# Mutating a minibinder against tRNA-cytidine(32) 2-sulfurtransferase

The target is tRNA-cytidine(32) 2-sulfurtransferase from a Synergistaceae bacterium.

Target sequence: MKERDERSPCSLCANMRRGILANSSKELGCGVIALGHHKDDAAETVLMNLFYGGRFKCFHPHLYMSRTGIRVIRPFVYVEERRIRLEAERLALPVISSCCPYGDKSKRKSTKEIVASLEKEIPELKSNIAHALRHLRENESWPKGMLNE

Starting binder: MTQEEAQEIASKIDLEKLYRVLDLEAEGKLPEEMSEEEREAAIEPFFPLLLPGFAIVAQAGKKPVLFPNQN

A model of the two together, with the target as the first chain:
Amino acid sequence: MKERDERSPCSLCANMRRGILANSSKELGCGVIALGHHKDDAAETVLMNLFYGGRFKCFHPHLYMSRTGIRVIRPFVYVEERRIRLEAERLALPVISSCCPYGDKSKRKSTKEIVASLEKEIPELKSNIAHALRHLRENESWPKGMLNE
Amino acid sequence: MTQEEAQEIASKIDLEKLYRVLDLEAEGKLPEEMSEEEREAAIEPFFPLLLPGFAIVAQAGKKPVLFPNQN
């Protein structure tokens, strides 16, 4: 039997998306699924969607799926990857890359490099992206017609 | 770590406190409404559980159930 001794970047996330864990939680009544996405994942996701997809979107810190009664939470969503790596080292644990199987892998790699470069100039970059996700305002986007003030 | 050891750590998870951390972060009300120590206590049990690749499934009123990584 092949035990999972090595990290697999997207297999757990893909299973959850295809509903294996969600179906199991639905059959048990209600459930909470916790995922390990962190602040760097959020920043990379926002910028990747913006740069390559022309959309402003990201995954949610927590989400209630009313059709199934399942809540998805991301306890680390405000935690930086640097701390995730330090905690893994302190606990002598293998590190598993975030399970985000959508999007082009090369686009995410490029986006990670861009974020690292920008962070040198803008240390608050990731916190500002998280703040922007929490404070979207309709009057600060382009309307289809002339904006009336 | 064994399944039993992982379940013991998972029993220390306080989901209501975690929800409150996430909501207060979203509202910009940390640290005014929750100390750094309380915030850390809410997230700390998740490190040994999520970093090795366990998925955590919890039901209301029951201890969390851990699913081992299938890959």

All structures and outcomes here are computed predictions, untested by experiment.

## Arg39 to Leu, Leu51 to Tyr

Binder Arg39 grazes target Tyr78; binder Leu51 rests against target Phe76, Glu87 and Ala88. These mutations yield a far looser predicted binder, with no reliable placement. Tyrosine may be too bulky here, though neither mutation is isolated. The start remains the working design.

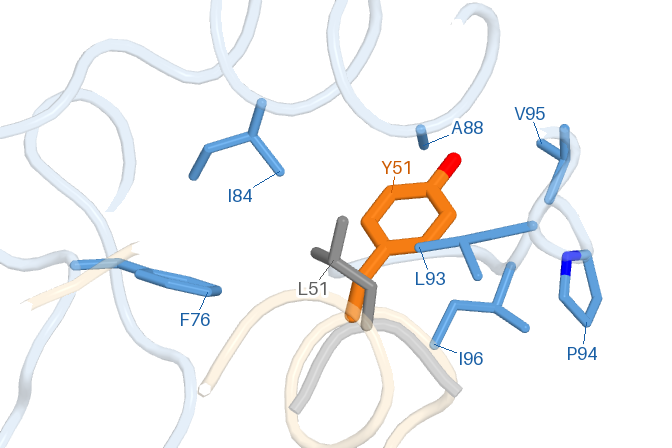
Leu51 to Tyr (old side chain gray, new orange), with target residues including Phe76 and Ala88 in blue. Dashes in these pictures mark polar contacts in a single prediction; the text counts only contacts that most of the models share.

## Phe46 to His, Leu50 to Glu, Phe67 to Leu

Binder Leu50 covers target Pro75 and Phe76, binder Phe46 brushes the latter, and binder Phe67 lacks a steady partner. Once these mutations are introduced, predicted binding becomes much weaker, and they are dropped. No dependable complex emerges, plausibly because glutamate puts charge on a nonpolar patch.

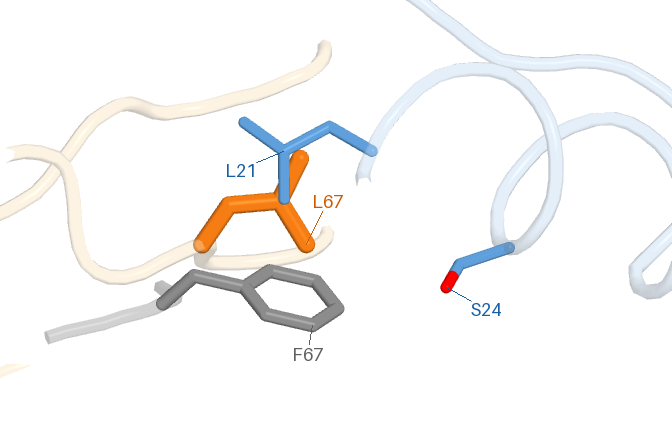
Phe67 to Leu, overlaid on the earlier pose, with target Leu21 and Ser24.

## Glu33 to Lys, Arg39 to Lys, Gln59 to Lys

Of these binder residues, only Arg39 reaches the target, grazing its Tyr78. For predicted binding, the mutations are about neutral and are not kept. The binder shifts, losing that touch, and its Lys59 brushes target Cys30. These positions appear peripheral.

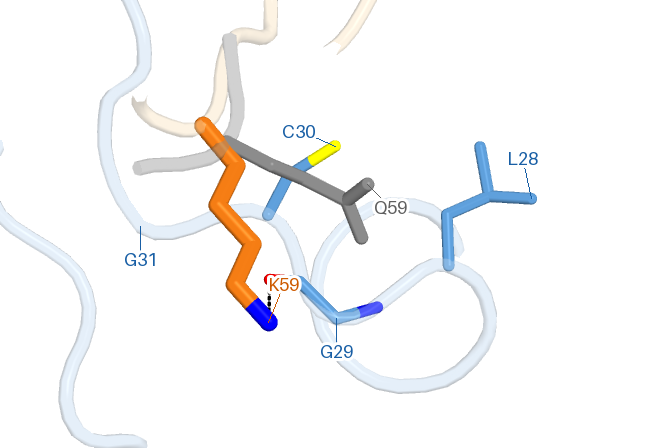
Gln59 to Lys, with target Leu28 and Cys30.

## Leu15 to Gln, Leu22 to Arg

Binder Leu15 skims target Val32; binder Leu22 skims the target around Pro61, His62 and Tyr78. Predicted effect: strongly unfavorable for binding, so both are discarded. The mutant finds no convincing pose; polar replacements may disturb the helix's hydrophobic face.

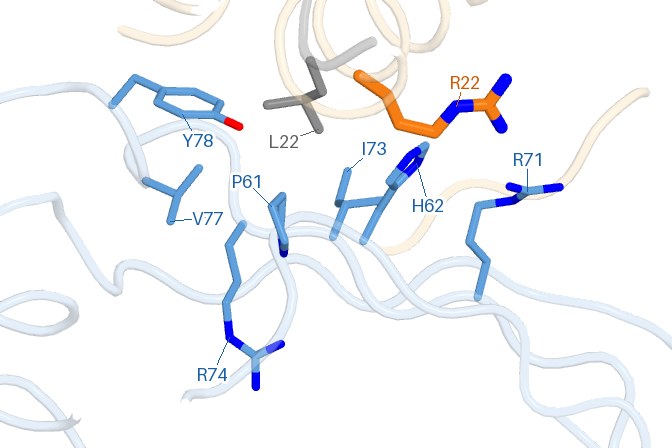
Leu22 to Arg, overlaid on the earlier pose, with target His62 and Tyr78.

## Phe46 to Tyr, Phe54 to Arg

Binder Phe46 lightly touches target Phe76; binder Phe54 has no lasting contact. The pair yields a tighter predicted binder, which becomes the working design. In a shifted pose, binder Tyr46 lies against target Pro75 and Phe76, while binder Arg54 stays unengaged. Tyrosine's packing may help, but the two effects are not separated.

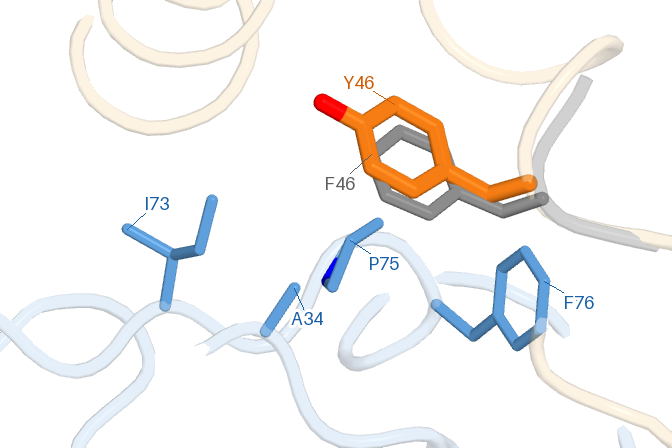
Phe46 to Tyr, with target Pro75 and Phe76.

## Leu22 to Ile, Leu24 to Lys

Binder Leu22 meets target His62, Ile73 and Tyr78; binder Leu24 is unengaged. With both mutations introduced, modelled binding becomes far weaker, and the working design stands. Binder Ile22 meets target Pro61, Ile73 and Pro75, and binder Ile43 leaves target Phe76. These contacts hardly explain so large a drop.

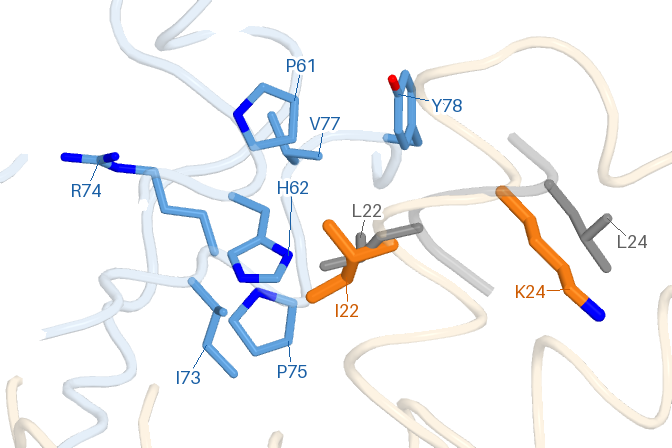
Leu22 to Ile and Leu24 to Lys, with target Pro61 and Ile73.

## Leu18 to Asn, Asn71 to Tyr

Binder Leu18 sits on target Ile73 and Pro75; binder Asn71 grazes target Arg17. As far as predicted binding goes, the pair is detrimental and is dropped. Binder Asn18 retains only target Pro75, and binder Tyr71 holds nothing steadily. Reduced hydrophobic cover may be responsible.

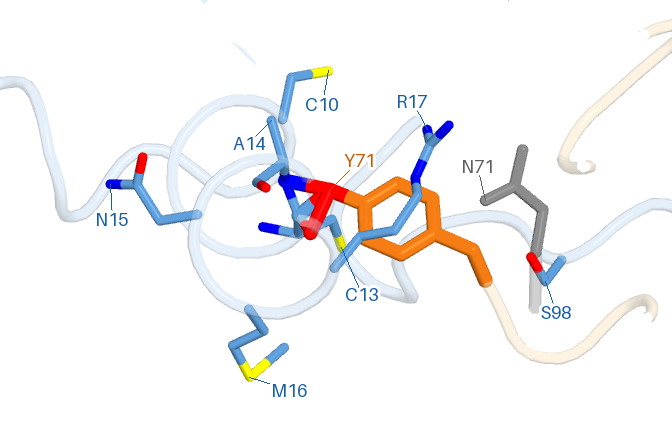
Asn71 to Tyr, with target Ala14 and Arg17.

## Leu22 to Ile, Val65 to Ile, Pro68 to Val

Binder Leu22 contacts target His62, Ile73 and Tyr78, binder Val65 contacts target Leu28, and binder Pro68 lacks a partner. Predicted effect: favorable for binding, so all three join the working design.

The pose moves, placing binder Ile22, Ile65 and Val68 against target Pro61, Val32 and Leu21, respectively. The valine also forms a backbone hydrogen bond with target Ala34. Unlike proline, it has a backbone NH, which may extend strand pairing, though no mutation earns sole credit.

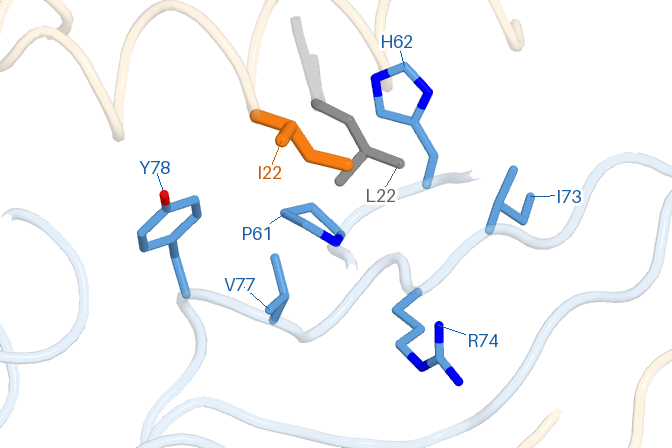
Leu22 to Ile, with target Pro61 and His62.

## Gln70 to Ser, Asn71 to Ile

Binder Gln70 leans on target Leu35; binder Asn71 skims target Ile96, Ser97 and Cys99. The mutations yield a looser predicted binder and are set aside. Binder Ser70 loses its contact, perhaps being too short, and binder Ile71 only brushes target Arg17.

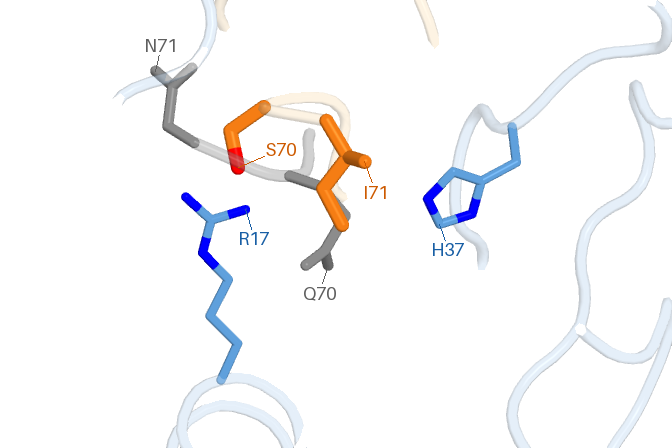
Gln70 to Ser and Asn71 to Ile, with the old binder overlaid on the new pose, beside target Arg17 and His37.

## Ile65 to Val, Gln70 to Met, Asn71 to Gly

Binder Ile65 and Gln70 touch target Val32 and Leu35, respectively; binder Asn71 grazes the target around Ile96. Once mutated, the binder is predicted to be far weaker and is not retained. Both packing contacts survive, and binder Met70 adds target Ala14 and His37. Distant losses, including binder Tyr19 leaving target His62, may matter more.

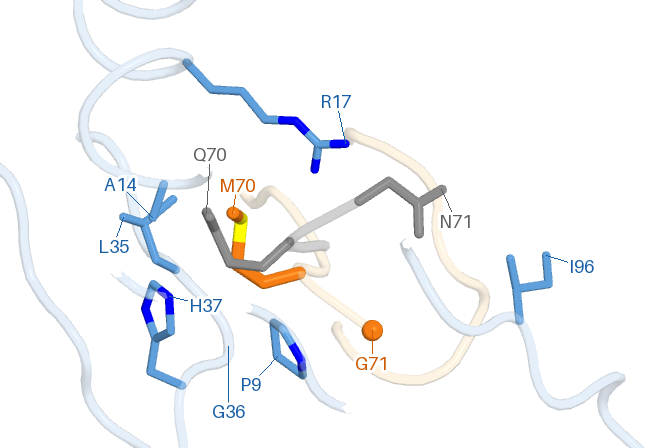
Gln70 to Met and Asn71 to Gly, with target Leu35 and His37.

## Leu50 to Asp, Leu66 to Tyr

Binder Leu50 nestles among target Ala34, Leu35, Pro75 and Phe76. Binder Leu66 touches target Ser25, Leu28 and Cys30, pairing its backbone with target Val32 and Ala34. For computed binding, the mutations are severely detrimental and are rejected. Placement becomes uncertain; buried charge or a crowding ring could be the cause.

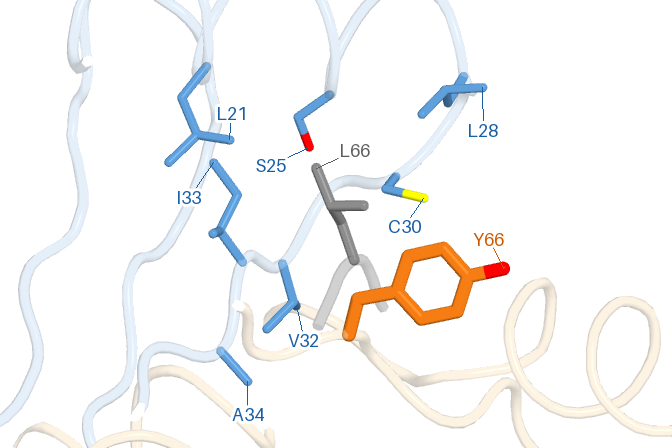
Leu66 to Tyr, overlaid on the earlier pose, with target Ser25 and Leu28.

## Ile22 to Val, Glu25 to Asp, Phe67 to Ser

These binder residues contact target Pro61, Tyr78 and Ala34, respectively. Expected effect: highly unfavorable for binding; none is kept. The mutant has no reliable docking position, possibly because shortening all three side chains removes too much packing.

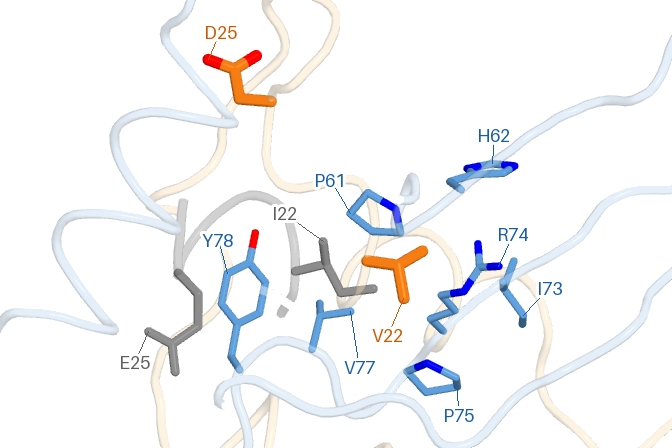
Ile22 to Val and Glu25 to Asp, with target Pro61 and Tyr78.

## Phe47 to Tyr, Leu51 to Val

Binder Phe47 lies against target Phe76, Arg83, Ile84 and Glu87; binder Leu51 meets target Glu87 and Ala88. The pair yields a much looser modelled binder and is discarded. Binder Tyr47 trades target Arg83 for Val79, and binder Val51 trades target Glu87 for Leu93. Shorter, beta-branched valine may suit this helix poorly.

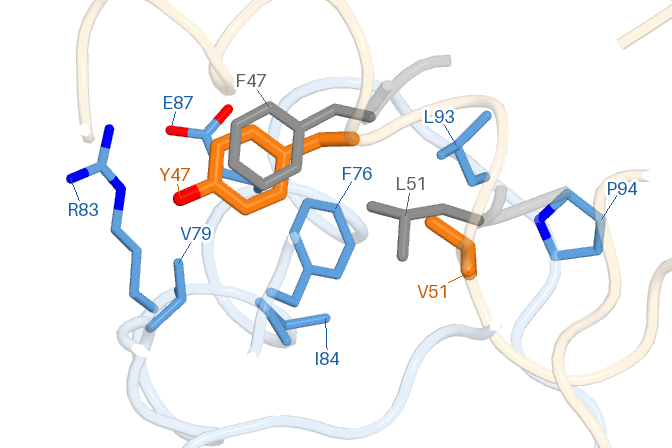
Phe47 to Tyr and Leu51 to Val, with target Phe76 and Glu87.

## Phe47 to Tyr, Val68 to Ile

Binder Phe47 starts from the same contacts; binder Val68 touches target Leu21 and bonds to target Ala34. With these mutations, predicted binding becomes neither clearly tighter nor weaker, and the working design stays. Binder Tyr47 keeps most partners, and binder Ile68 keeps the backbone bond. This suggests valine at binder position 51 was the previous mutant's main liability.

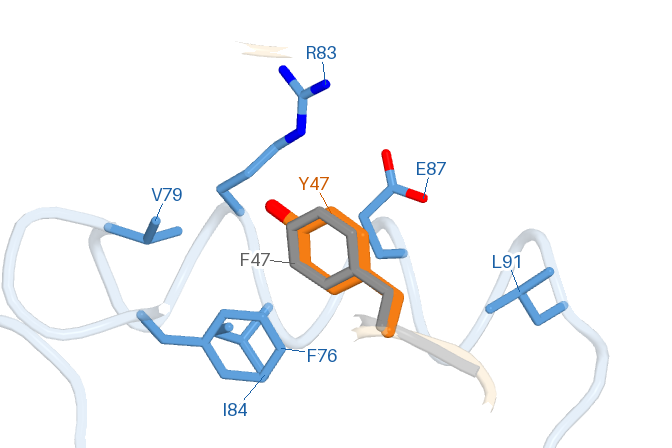
Phe47 to Tyr, with target Phe76 and Ile84.

## Leu15 to Phe, Tyr19 to Trp

Binder Leu15 brushes target Val32 and Ile73; binder Tyr19 rests on target His62, Arg71 and Ile73. For predicted binding, the pair is very detrimental and is dropped. Binder Phe15 disengages, binder Trp19 swaps target His62 for Val32, and binder Lys63 approaches target Arg71. Extra bulk and charge repulsion may both contribute.

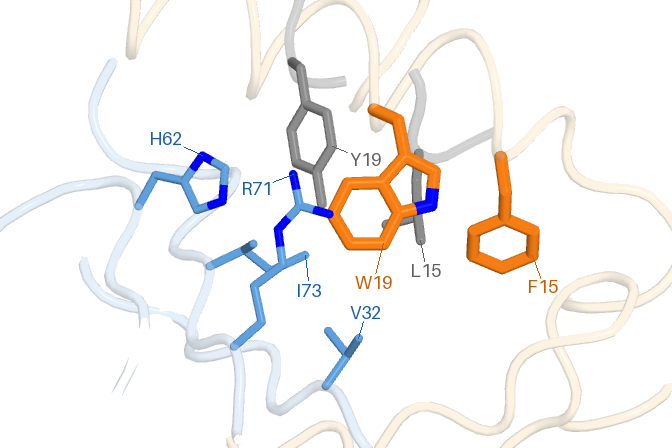
Leu15 to Phe and Tyr19 to Trp, with target His62 and Arg71.

## Tyr46 to Phe, Val68 to Pro

Binder Tyr46 covers target Ile73, Pro75 and Phe76; binder Val68 engages target Leu21 and Ala34. Computed effect: strongly unfavorable for binding; neither reversion is kept. The pose shifts, binder Phe46 loses target Ile73, and binder Pro68 detaches. The lost backbone bond is a likely contributor.

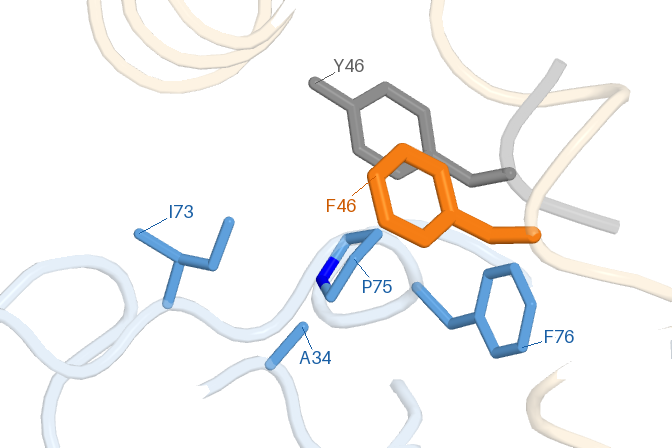
Tyr46 to Phe, with target Ile73 and Phe76.

## Leu24 to Lys, Asn71 to Ser

Binder Leu24 has no steady partner; binder Asn71 skims the target around Ile96. These mutations yield a tighter predicted binder, now the working design. Binder Lys24 only grazes target Arg134, and binder Ser71 is unengaged, so the benefit may be indirect. Binder Ile22 gains target Ile73 and a backbone hydrogen bond to target Arg134, while binder Asp23 hydrogen-bonds to target His62.

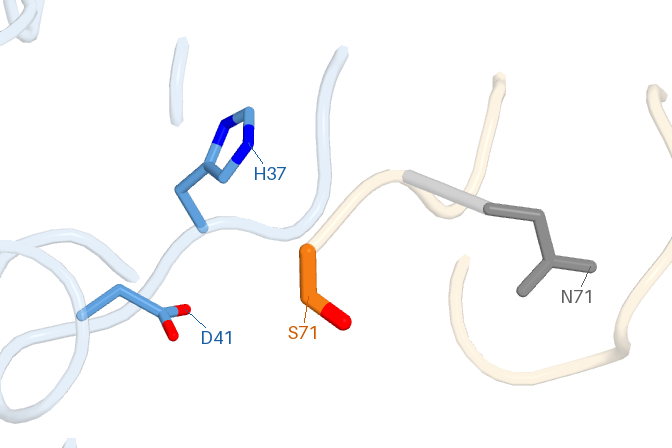
Asn71 to Ser, with the old binder overlaid on the new pose, beside target His37 and Asp41.

## Leu50 to His, Val57 to Phe, Asn69 to Tyr

Binder Leu50 occupies the patch around target Pro75, binder Val57 meets target Cys30, and binder Asn69 grazes target Ile96. Once these mutations are introduced, expected binding becomes far weaker, and they are rejected. No trustworthy pose remains; histidine may be too polar there, or the rings too large.

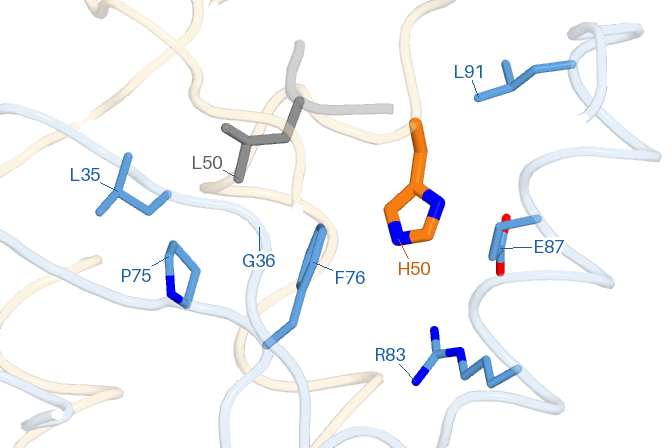
Leu50 to His, overlaid on the earlier pose, with target Pro75 and Phe76.

## Asp23 to Leu, Phe47 to His, Leu66 to Gly

Binder Asp23 bonds to target His62 and Arg134, binder Phe47 covers target Phe76 and its surroundings, and binder Leu66 pairs with target Val32 and Ala34. For modelled binding, the mutations are severely detrimental and are not kept. The complex is unresolved, perhaps because three anchors weaken together.

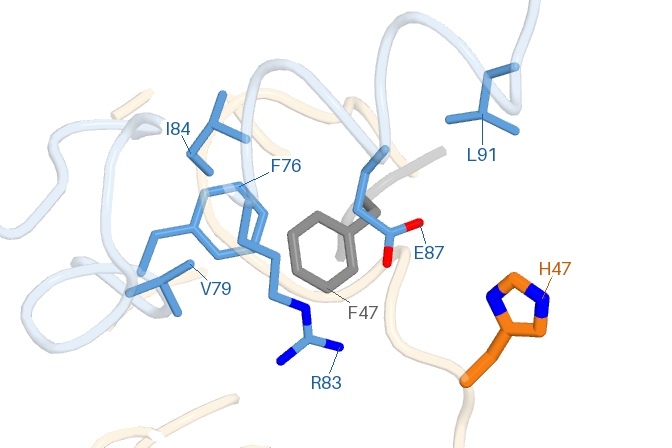
Phe47 to His, overlaid on the earlier pose, with target Phe76 and Arg83.

## The final design and what the predictions favor

The best design carries Leu22 to Ile, Leu24 to Lys, Phe46 to Tyr, Phe54 to Arg, Val65 to Ile, Pro68 to Val and Asn71 to Ser. It is predicted to bind far better than the start, with a confidently modelled interface.

Final sequence: MTQEEAQEIASKIDLEKLYRVIDKEAEGKLPEEMSEEEREAAIEPYFPLLLPGRAIVAQAGKKPILFVNQS

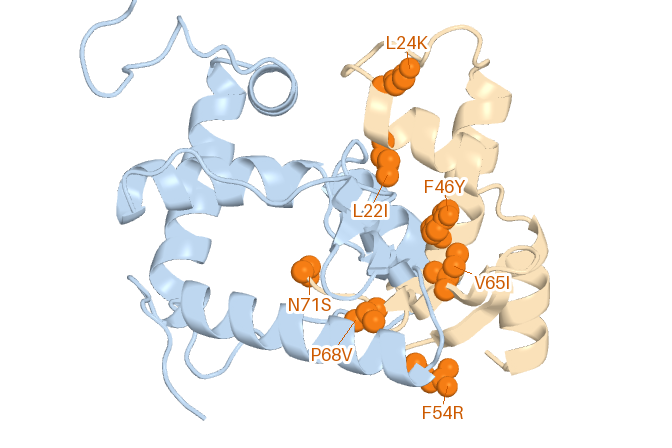
The final complex, with the target pale blue, the binder pale orange and mutated side chains as orange spheres.

The predictions favor hydrophobic cover of target Ile73, Pro75 and Phe76, supplied by binder Leu18, Ile22 and Leu50 and aromatics at 19, 46 and 47. Beside these, they favor binder Leu51 against target Ala88. They also favor a binder strand pairing with target Val32 and Ala34, through leucine at 66 and valine or isoleucine at 68. Among polar contacts, binder Asp23 bonds to target His62, and binder Glu40, never varied, forms a salt bridge with target Arg83.

On the binder, the predictions disfavor charged or polar residues at 50, proline at 68, larger rings at 15 and 19, and size changes at 51 or 66, although each was tried alongside other mutations. Context matters too: binder Ile22 and Lys24 fare badly as an early pair, yet both belong to the design the predictions favor most.